User: The target is the addiction module toxin RelE from Candidatus Roizmanbacteria: MRITLSSRAKKELKKIQKIDQISLVKKLKSLTDPSLQKKGEKLTGYSDMFRVRVGDYRIVYKEMKGEVYIVLIGHRKDIYQLLRQFFN

The starting nanobody is: QVQLQESGGGLVQPGGSLRLSCAASGFTFGKQDMYWVRQAPEKGLEWVSTIEGGSDPTYYKDSVKGRFTVSRDNAKNTLYLQMNSLKPEDAAQYYCATIDFDGPGVSLYRGQGTQVTVSS

The predicted pose of the binder on its target:
Amino acid sequence: MRITLSSRAKKELKKIQKIDQISLVKKLKSLTDPSLQKKGEKLTGYSDMFRVRVGDYRIVYKEMKGEVYIVLIGHRKDIYQLLRQFFN
Amino acid sequence: QVQLQESGGGLVQPGGSLRLSCAASGFTFGKQDMYWVRQAPEKGLEWVSTIEGGSDPTYYKDSVKGRFTVSRDNAKNTLYLQMNSLKPEDAAQYYCATIDFDGPGVSLYRGQGTQVTVSS
């Protein structure tokens, strides 16, 4: 399964402190393994969008045929504001 | 092609020291942030230390601060981890790693690791 990050998600990942980047990248890699993918929460009000947690950070993604598309990465304090900006 | 090879692990007594090395090739080593991570049996991969490319700021997990020192030699494309005052909880497979942000995804590269064992 292939993984693609949106430009916004990649920009945010690069800005995150080095201490947290390893955990986030590890979690991103796990999303492409069907045997390990069992923890994403479906986002209410959004079609085919899921959220996973990594410490204080959140990864919002869509599952497509053969691909996981990373829509947003952000701190839990910011993730709802980012979602509103992205869709509204 | 990114290649990373760790060495220098072994068996030490509590309170002992080890120096790990990581030989790197396939990328511009001096510009890359480099990481030390470790994995103990039945545990996930754990971040230990980072050294940034360029100006070389260093960062440490709280439990290793004051005991471990990360460094690099850009002329030799080699990353180091000096581990002092080793404790049983430091026993793990140690990996050097880097993150590649190029292309549509993101990739974590690491070597095969080197084993650190601390026995009383």
């Amino acid at each position: 399964m292939r993984i693609t990050l949106s430009s916004r998600a990649k920009k945010e990942l690069k800005k995150i402190q080095k201490i947290d980047q390893i955990s986030l990248v590890k979690k991103l890699k796990s999303l492409t393994d069907p045997s390990l993918q069992k923890k994403g929460e479906k986002l209410t009000g959004y079609s085919d969008m899921f959220r996973v947690r990594v410490g204080d950070y959140r990864i919002v993604y869509k599952e497509m045929k053969g691909e996981v598309y990373i829509v947003l990465i952000g701190h839990r304090k910011d993730i709802y504001q980012l979602l509103r900006q992205f869709f509204n | 092609q990114v290649q990373l090879q760790e060495s220098g692990g072994g068996l030490v007594q509590p309170g002992g020291s080890l120096r790990l090395s990581c030989a790197a090739s396939g990328f511009t080593f001096g510009k890359q942030d480099m990481y030390w991570v470790r994995q103990a049996p039945e545990k996930g991969l754990e971040w230990v230390s980072t050294i940034e490319g360029g100006s070389d700021p260093t960062y440490y997990k709280d439990s290793v601060k004051g005991r471990f020192t990360v460094s690099r030699d850009n002329a030799k494309n080699t990353l180091y981890l000096q581990m002092n005052s080793l404790k049983p909880e430091d026993a793990a497979q140690y990996y050097c790693a880097t993150i590649d942000f190029d292309g549509p995804g993101v990739s974590l590269y690491r070597g095969q690791g080197t084993q650190v064992t601390v026995s009383s």

Expert: All structures and outcomes here are computed rather than measured, with each effect judged by scoring a predicted interface.

User: Numbering the nanobody sequentially, what does Asp33Tyr in CDR1 do?

Expert: It is predicted to diminish binding. Asp33 lies against target Lys18 and forms a salt bridge with it. Tyrosine cannot pair with that charge, which may be why the variant has no reliable placement.

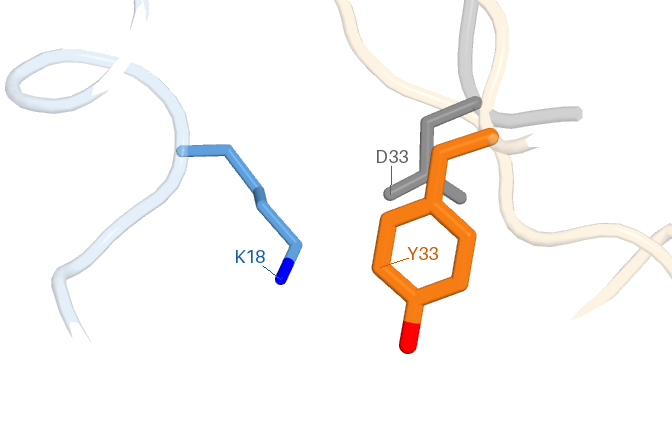
Asp33Tyr beside target Lys18, with the old side chain gray, the new one orange and the target blue. The close-ups each come from a single predicted structure, whose polar contacts are dashed; the text counts only contacts that most of the models share.

User: What about Gly103Trp in CDR3?

Expert: Predicted binding is greatly reduced. Gly103 makes a backbone hydrogen bond to target Lys10, and with tryptophan the docking becomes uncertain. The loop may need glycine's small size or flexibility.

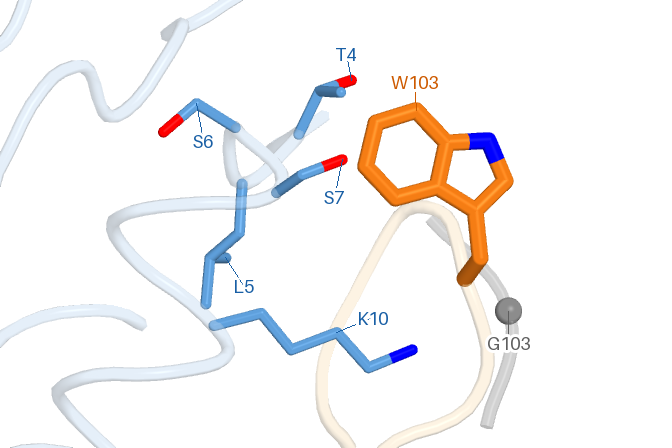
Gly103Trp with target Thr4, Leu5, Ser6, Ser7 and Lys10.

User: And Phe101Tyr, in the same loop?

Expert: Predicted binding is improved, and this becomes the parent sequence. The residue keeps its packing against target Leu13 and Lys14 and its backbone bond to target Lys10, while the added hydroxyl offers a likely reason for the gain: a hydrogen bond to target Gln21.

Nearby, binder Tyr35 switches from hydrogen bonding to packing with that glutamine, and binder Tyr59 gains contact with target Ile19. Binder Thr50 and Val106 lose touch with target Lys18 and Leu5, respectively.

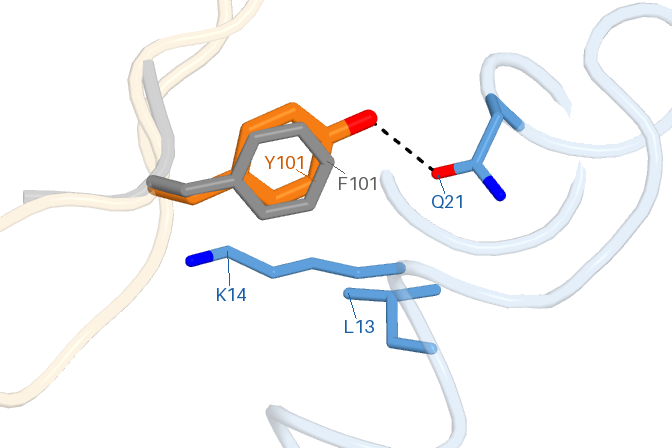
Phe101Tyr with target Leu13, Lys14 and Gln21.

User: How does Val106Leu in CDR3 fare?

Expert: The modelled interaction gets much weaker. Val106 rests against target Val25, whereas the leucine variant cannot be placed with confidence. Both side chains are hydrophobic, so size or branching probably matters.

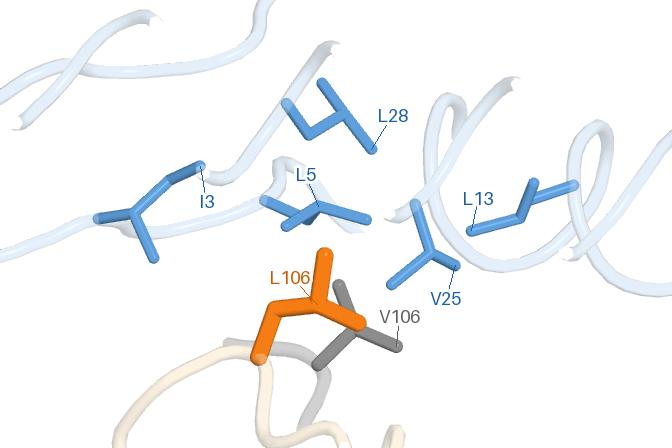
Val106Leu with target Ile3, Leu5, Leu13, Val25 and Leu28.

User: What if Tyr59Glu in CDR2 accompanies Tyr101Ile?

Expert: The pair is far inferior by the score. In the parent sequence, Tyr59 contacts target Lys18 and Ile19, while Tyr101 spans target Leu13, Lys14 and Gln21. No dependable complex emerges without the two rings, and their effects cannot be separated.

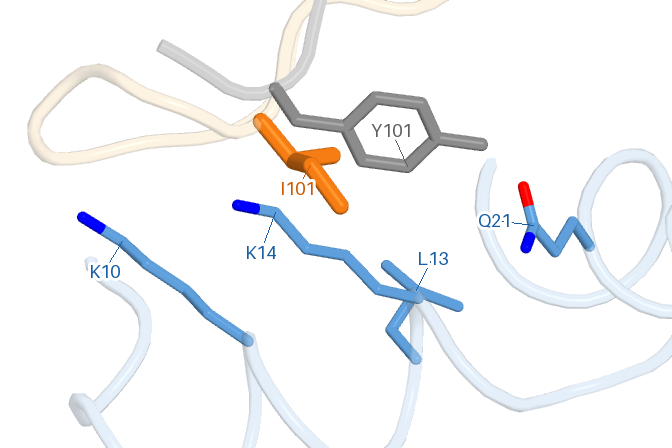
Tyr101Ile with target Lys10, Leu13, Lys14 and Gln21.

User: What comes of Asp33Asn with Ser107Asp in CDR3?

Expert: The predicted effect is strongly negative. Asn33 loses the salt bridge and packing with target Lys18, while position 107, previously without a stable partner, gains a salt bridge to target Lys29. Binder Tyr59 also loses target Ile19. The new charge pair may fail to replace the old one, though neither edit is tested alone.

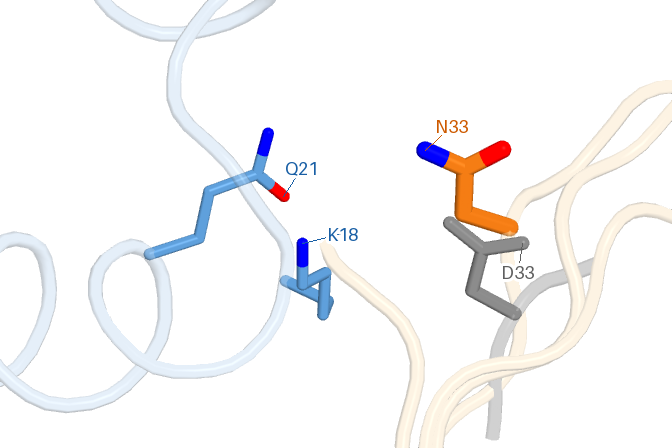
Asp33Asn with target Lys18 and Gln21.

User: And Tyr101Phe with Pro104Asp, both in CDR3?

Expert: They are predicted to diminish binding sharply. Phenylalanine lacks the hydroxyl that reaches target Gln21, and Pro104 normally makes a backbone-to-backbone hydrogen bond with target Leu5. Proline may shape the loop for that bond, but the variant's geometry is too uncertain to tell.

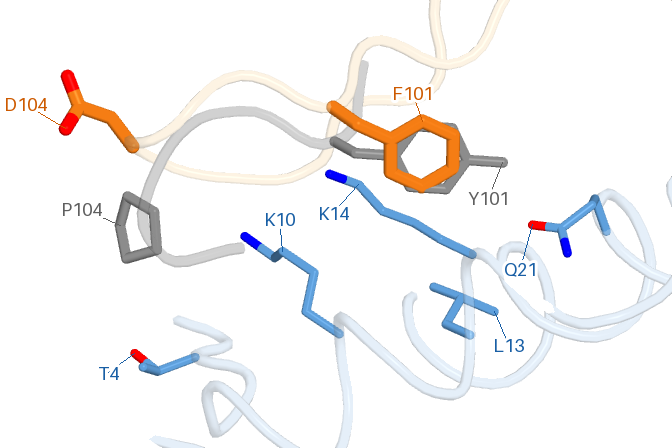
Tyr101Phe and Pro104Asp laid onto the parent sequence's pose, with target Thr4, Lys10, Leu13, Lys14 and Gln21.

User: What does Ile99Tyr do in CDR3?

Expert: It makes the modelled interaction much weaker. Ile99 sits against Gln21, Ile22 and Val25 on a target helix. The variant finds no convincing fit, suggesting that a large ring suits this patch less than a compact aliphatic chain.

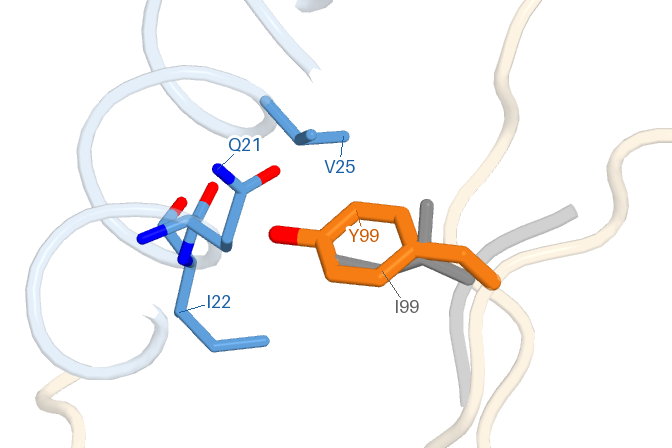
Ile99Tyr laid onto the parent sequence's pose, with target Gln21, Ile22 and Val25.

User: How about Ile99Val with Gly103Leu?

Expert: Predicted binding falls steeply. Valine offers less surface to the target helix, and leucine adds bulk where the binder backbone bonds to target Lys10. Either could account for the poorly defined complex, although the result echoes Gly103Trp.

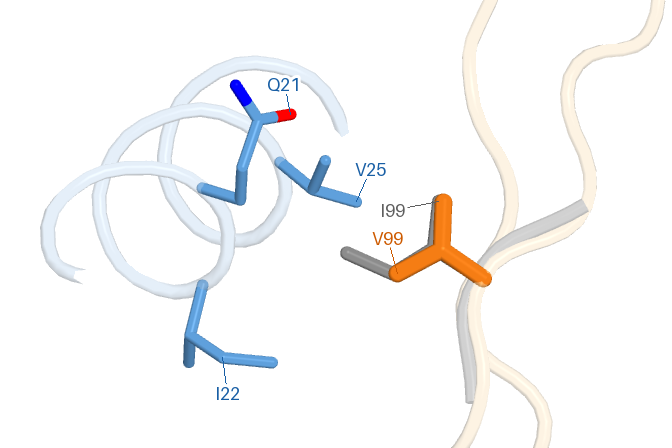
Ile99Val overlaid on the parent sequence's pose, with target Gln21, Ile22 and Val25.

User: What happens when Asp33Asn and Tyr101Phe are combined?

Expert: The variant is far inferior by the score. The side chains keep roughly their shapes but lack the charge that pairs with target Lys18 and the hydroxyl that bonds to target Gln21. Docking is unreliable, suggesting that shape alone is insufficient.

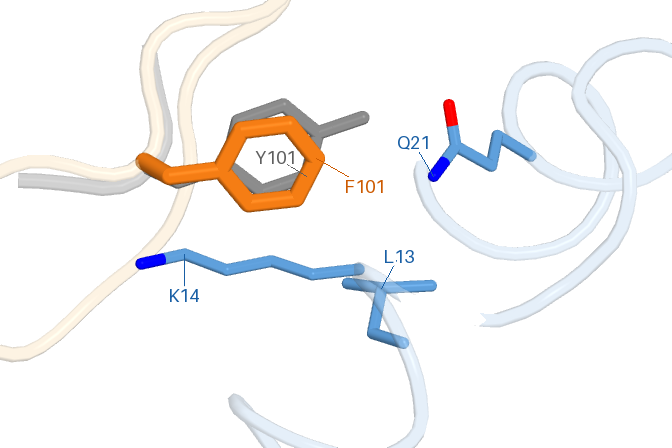
Tyr101Phe with target Leu13, Lys14 and Gln21.

User: And Tyr59Leu with Ile99Lys?

Expert: Predicted binding is greatly reduced. Leucine replaces the ring beside target Lys18 and Ile19, and lysine brings a charge to a position facing hydrophobic target Ile22 and Val25. Burying that charge could be costly, but with paired edits and no trustworthy structure, the cause stays open.

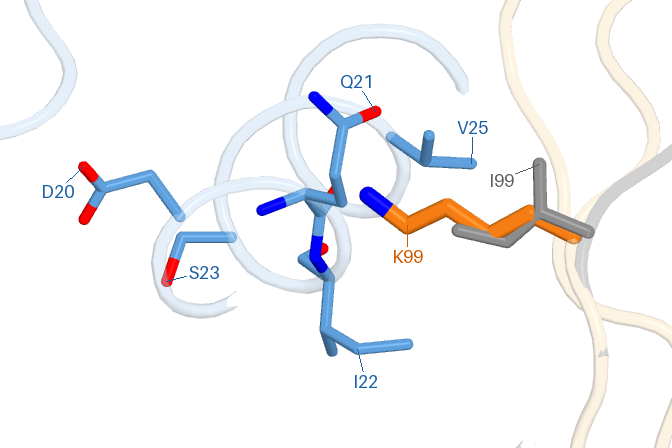
Ile99Lys laid onto the parent sequence's pose, with target Asp20, Gln21, Ile22, Ser23 and Val25.

User: What does the trial of Ile99Ala with Pro104Leu show?

Expert: A large negative effect is predicted. Alanine removes most of the side chain that meets the target helix, while leucine may loosen the loop where it bonds to target Leu5. The new contacts cannot be assigned reliably.

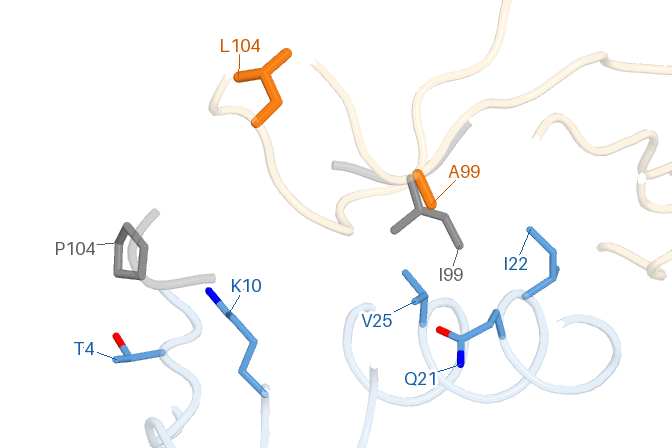
Ile99Ala and Pro104Leu overlaid on the parent sequence's pose, with target Thr4, Lys10, Gln21, Ile22 and Val25.

User: How do Pro57Thr and Tyr59His in CDR2 fare?

Expert: Together they are predicted to boost binding, and both enter the parent sequence. Position 57 has no lasting target contact before or after. His59 touches target Ile19, where tyrosine also reached target Lys18, and binder Ile99 loses contact with target Ile22. These contacts do not explain the gain.

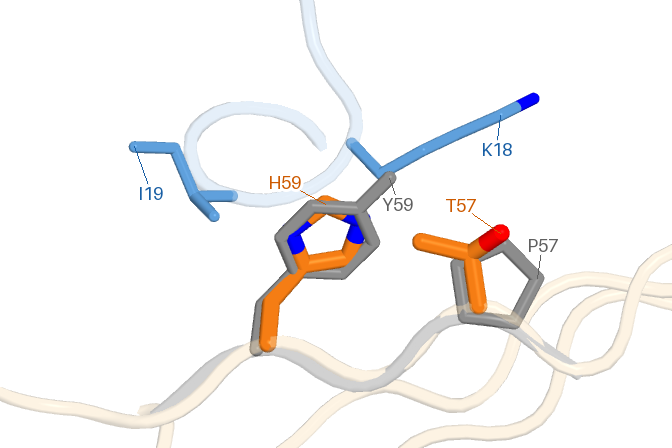
Tyr59His and Pro57Thr with target Lys18 and Ile19.

User: What about Glu52Tyr, also in CDR2?

Expert: The modelled interaction gets far weaker. Glu52 lies against target Lys18, and with tyrosine the binder's position is uncertain. An acidic, flexible side chain may suit the lysine's surroundings better than a bulky ring, even without a salt bridge.

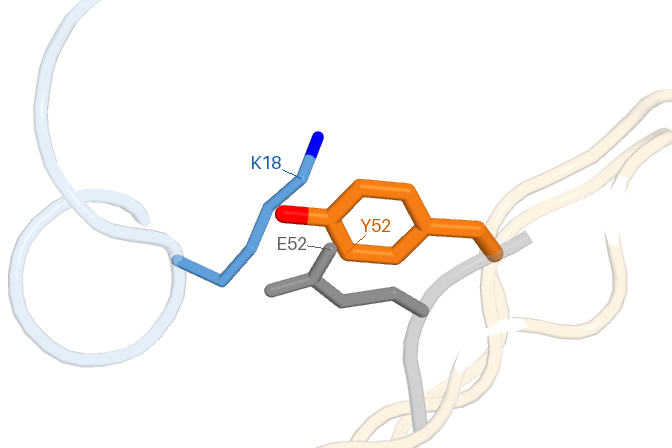
Glu52Tyr beside target Lys18.

User: And Gln32Tyr in CDR1 with Ser107Asp?

Expert: This pair is superior by the score and joins the parent sequence. Neither position holds a consistent target contact before or after, so the earlier bridge to target Lys29 cannot be credited. Binder Ile99 regains target Ile22, while binder Trp47 loses it. Binder Asp33 keeps its salt bridge to target Lys18 but loses the packing, and binder Leu45 loses a backbone hydrogen bond to target Lys26. These shifts leave the improvement unexplained.

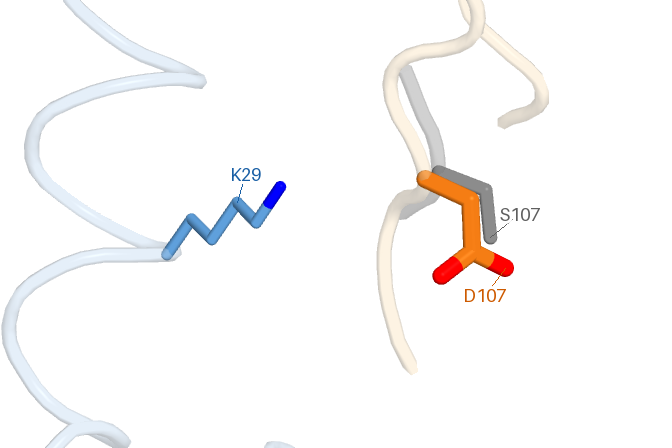
Ser107Asp with target Lys29.

User: What follows from Tyr35Asn in CDR1 with Gly105Pro in CDR3?

Expert: Predicted binding drops sharply. Tyr35 covers target Gln21 and Ile22, and the Gly105 backbone bonds to target Lys10. Asparagine offers less packing surface and proline restricts the backbone, so either might explain why no clear arrangement emerges.

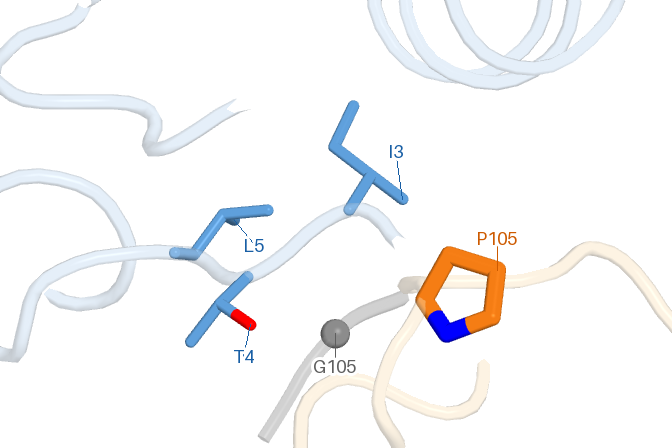
Gly105Pro with target Ile3, Thr4 and Leu5.

User: How about Thr57Ile with His59Tyr?

Expert: The predicted effect is negative. Position 57 still has no stable target partner, and Tyr59 leans on target Lys18, as His59 does in the current parent sequence. Binder Ile99 loses target Ile22, but that also happened in an improved variant, so the contacts give no clear cause.

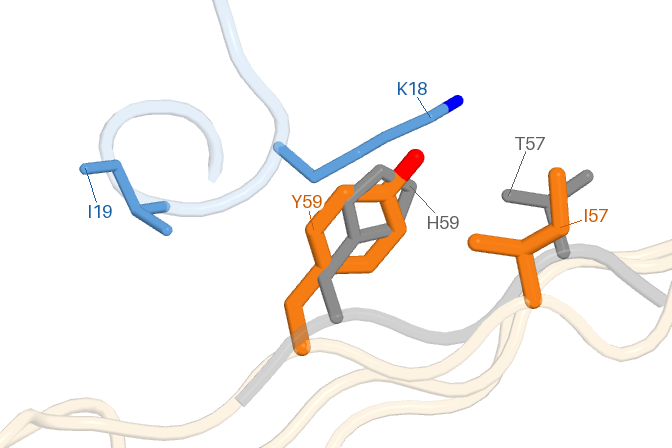
His59Tyr and Thr57Ile with target Lys18 and Ile19.

User: What do Asp33Glu and Pro104Val do?

Expert: They are predicted to diminish binding greatly. Glutamate keeps the charge that pairs with target Lys18 but extends its reach, and valine removes proline's constraint at the bond to target Leu5. Either could disturb the fit, and the resulting complex is uncertain.

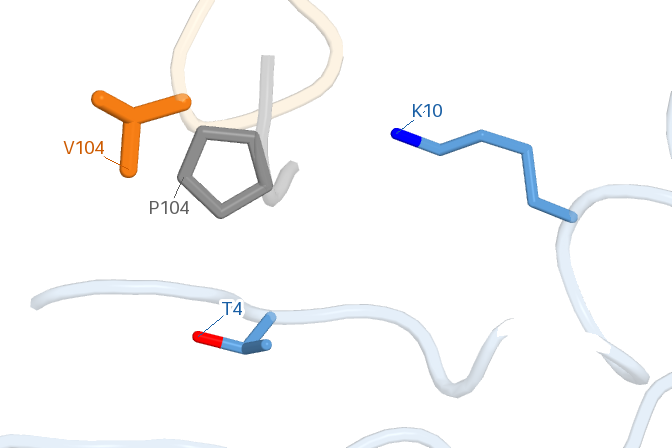
Pro104Val laid onto the parent sequence's pose, with target Thr4 and Lys10.

User: And Gly105Ile alone?

Expert: The modelled interaction becomes much weaker. Glycine's backbone bonds to target Lys10, while the isoleucine variant has no dependable placement. A branched side chain probably crowds the loop or disfavors its conformation.

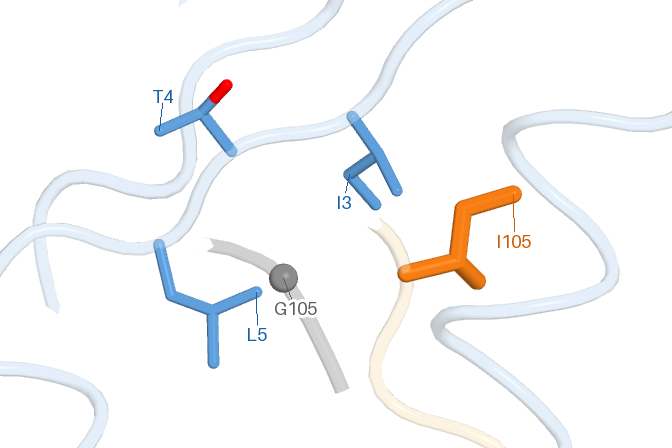
Gly105Ile with target Ile3, Thr4 and Leu5.

User: Which design is best overall, and what does this target want?

Expert: The best carries Gln32Tyr, Pro57Thr, Tyr59His, Phe101Tyr and Ser107Asp, with a confidently modelled interface and predicted binding far above the start.

Its sequence is: QVQLQESGGGLVQPGGSLRLSCAASGFTFGKYDMYWVRQAPEKGLEWVSTIEGGSDTTHYKDSVKGRFTVSRDNAKNTLYLQMNSLKPEDAAQYYCATIDYDGPGVDLYRGQGTQVTVSS

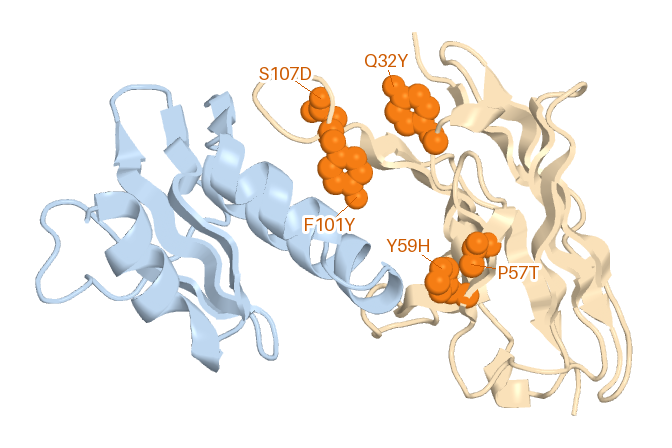
The final complex, with the target pale blue, the binder pale orange and side chains that differ from the start as orange spheres.

The predictions favor binder Tyr101, whose ring meets target Leu13 and Lys14 and whose hydroxyl reaches target Gln21. They favor compact hydrophobic Ile99 and Val106 in the binder against target Val25, and its Gly103, Pro104 and Gly105 for backbone bonds to target Lys10 and Leu5.

Around target Lys18, the preferred binder has acidic Asp33 for the salt bridge, with Thr50, Glu52 and His59 alongside. Binder Tyr35 and framework Val37, Leu45 and Trp47 add packing along the target's helical surface, though none is tested alone. Binder Thr57 with His59, and Tyr32 with Asp107, are supported only as pairs.

The predictions argue against removing the charge at binder position 33, placing tyrosine at 52 or 99, lengthening Val106, or adding bulk at glycines 103 and 105.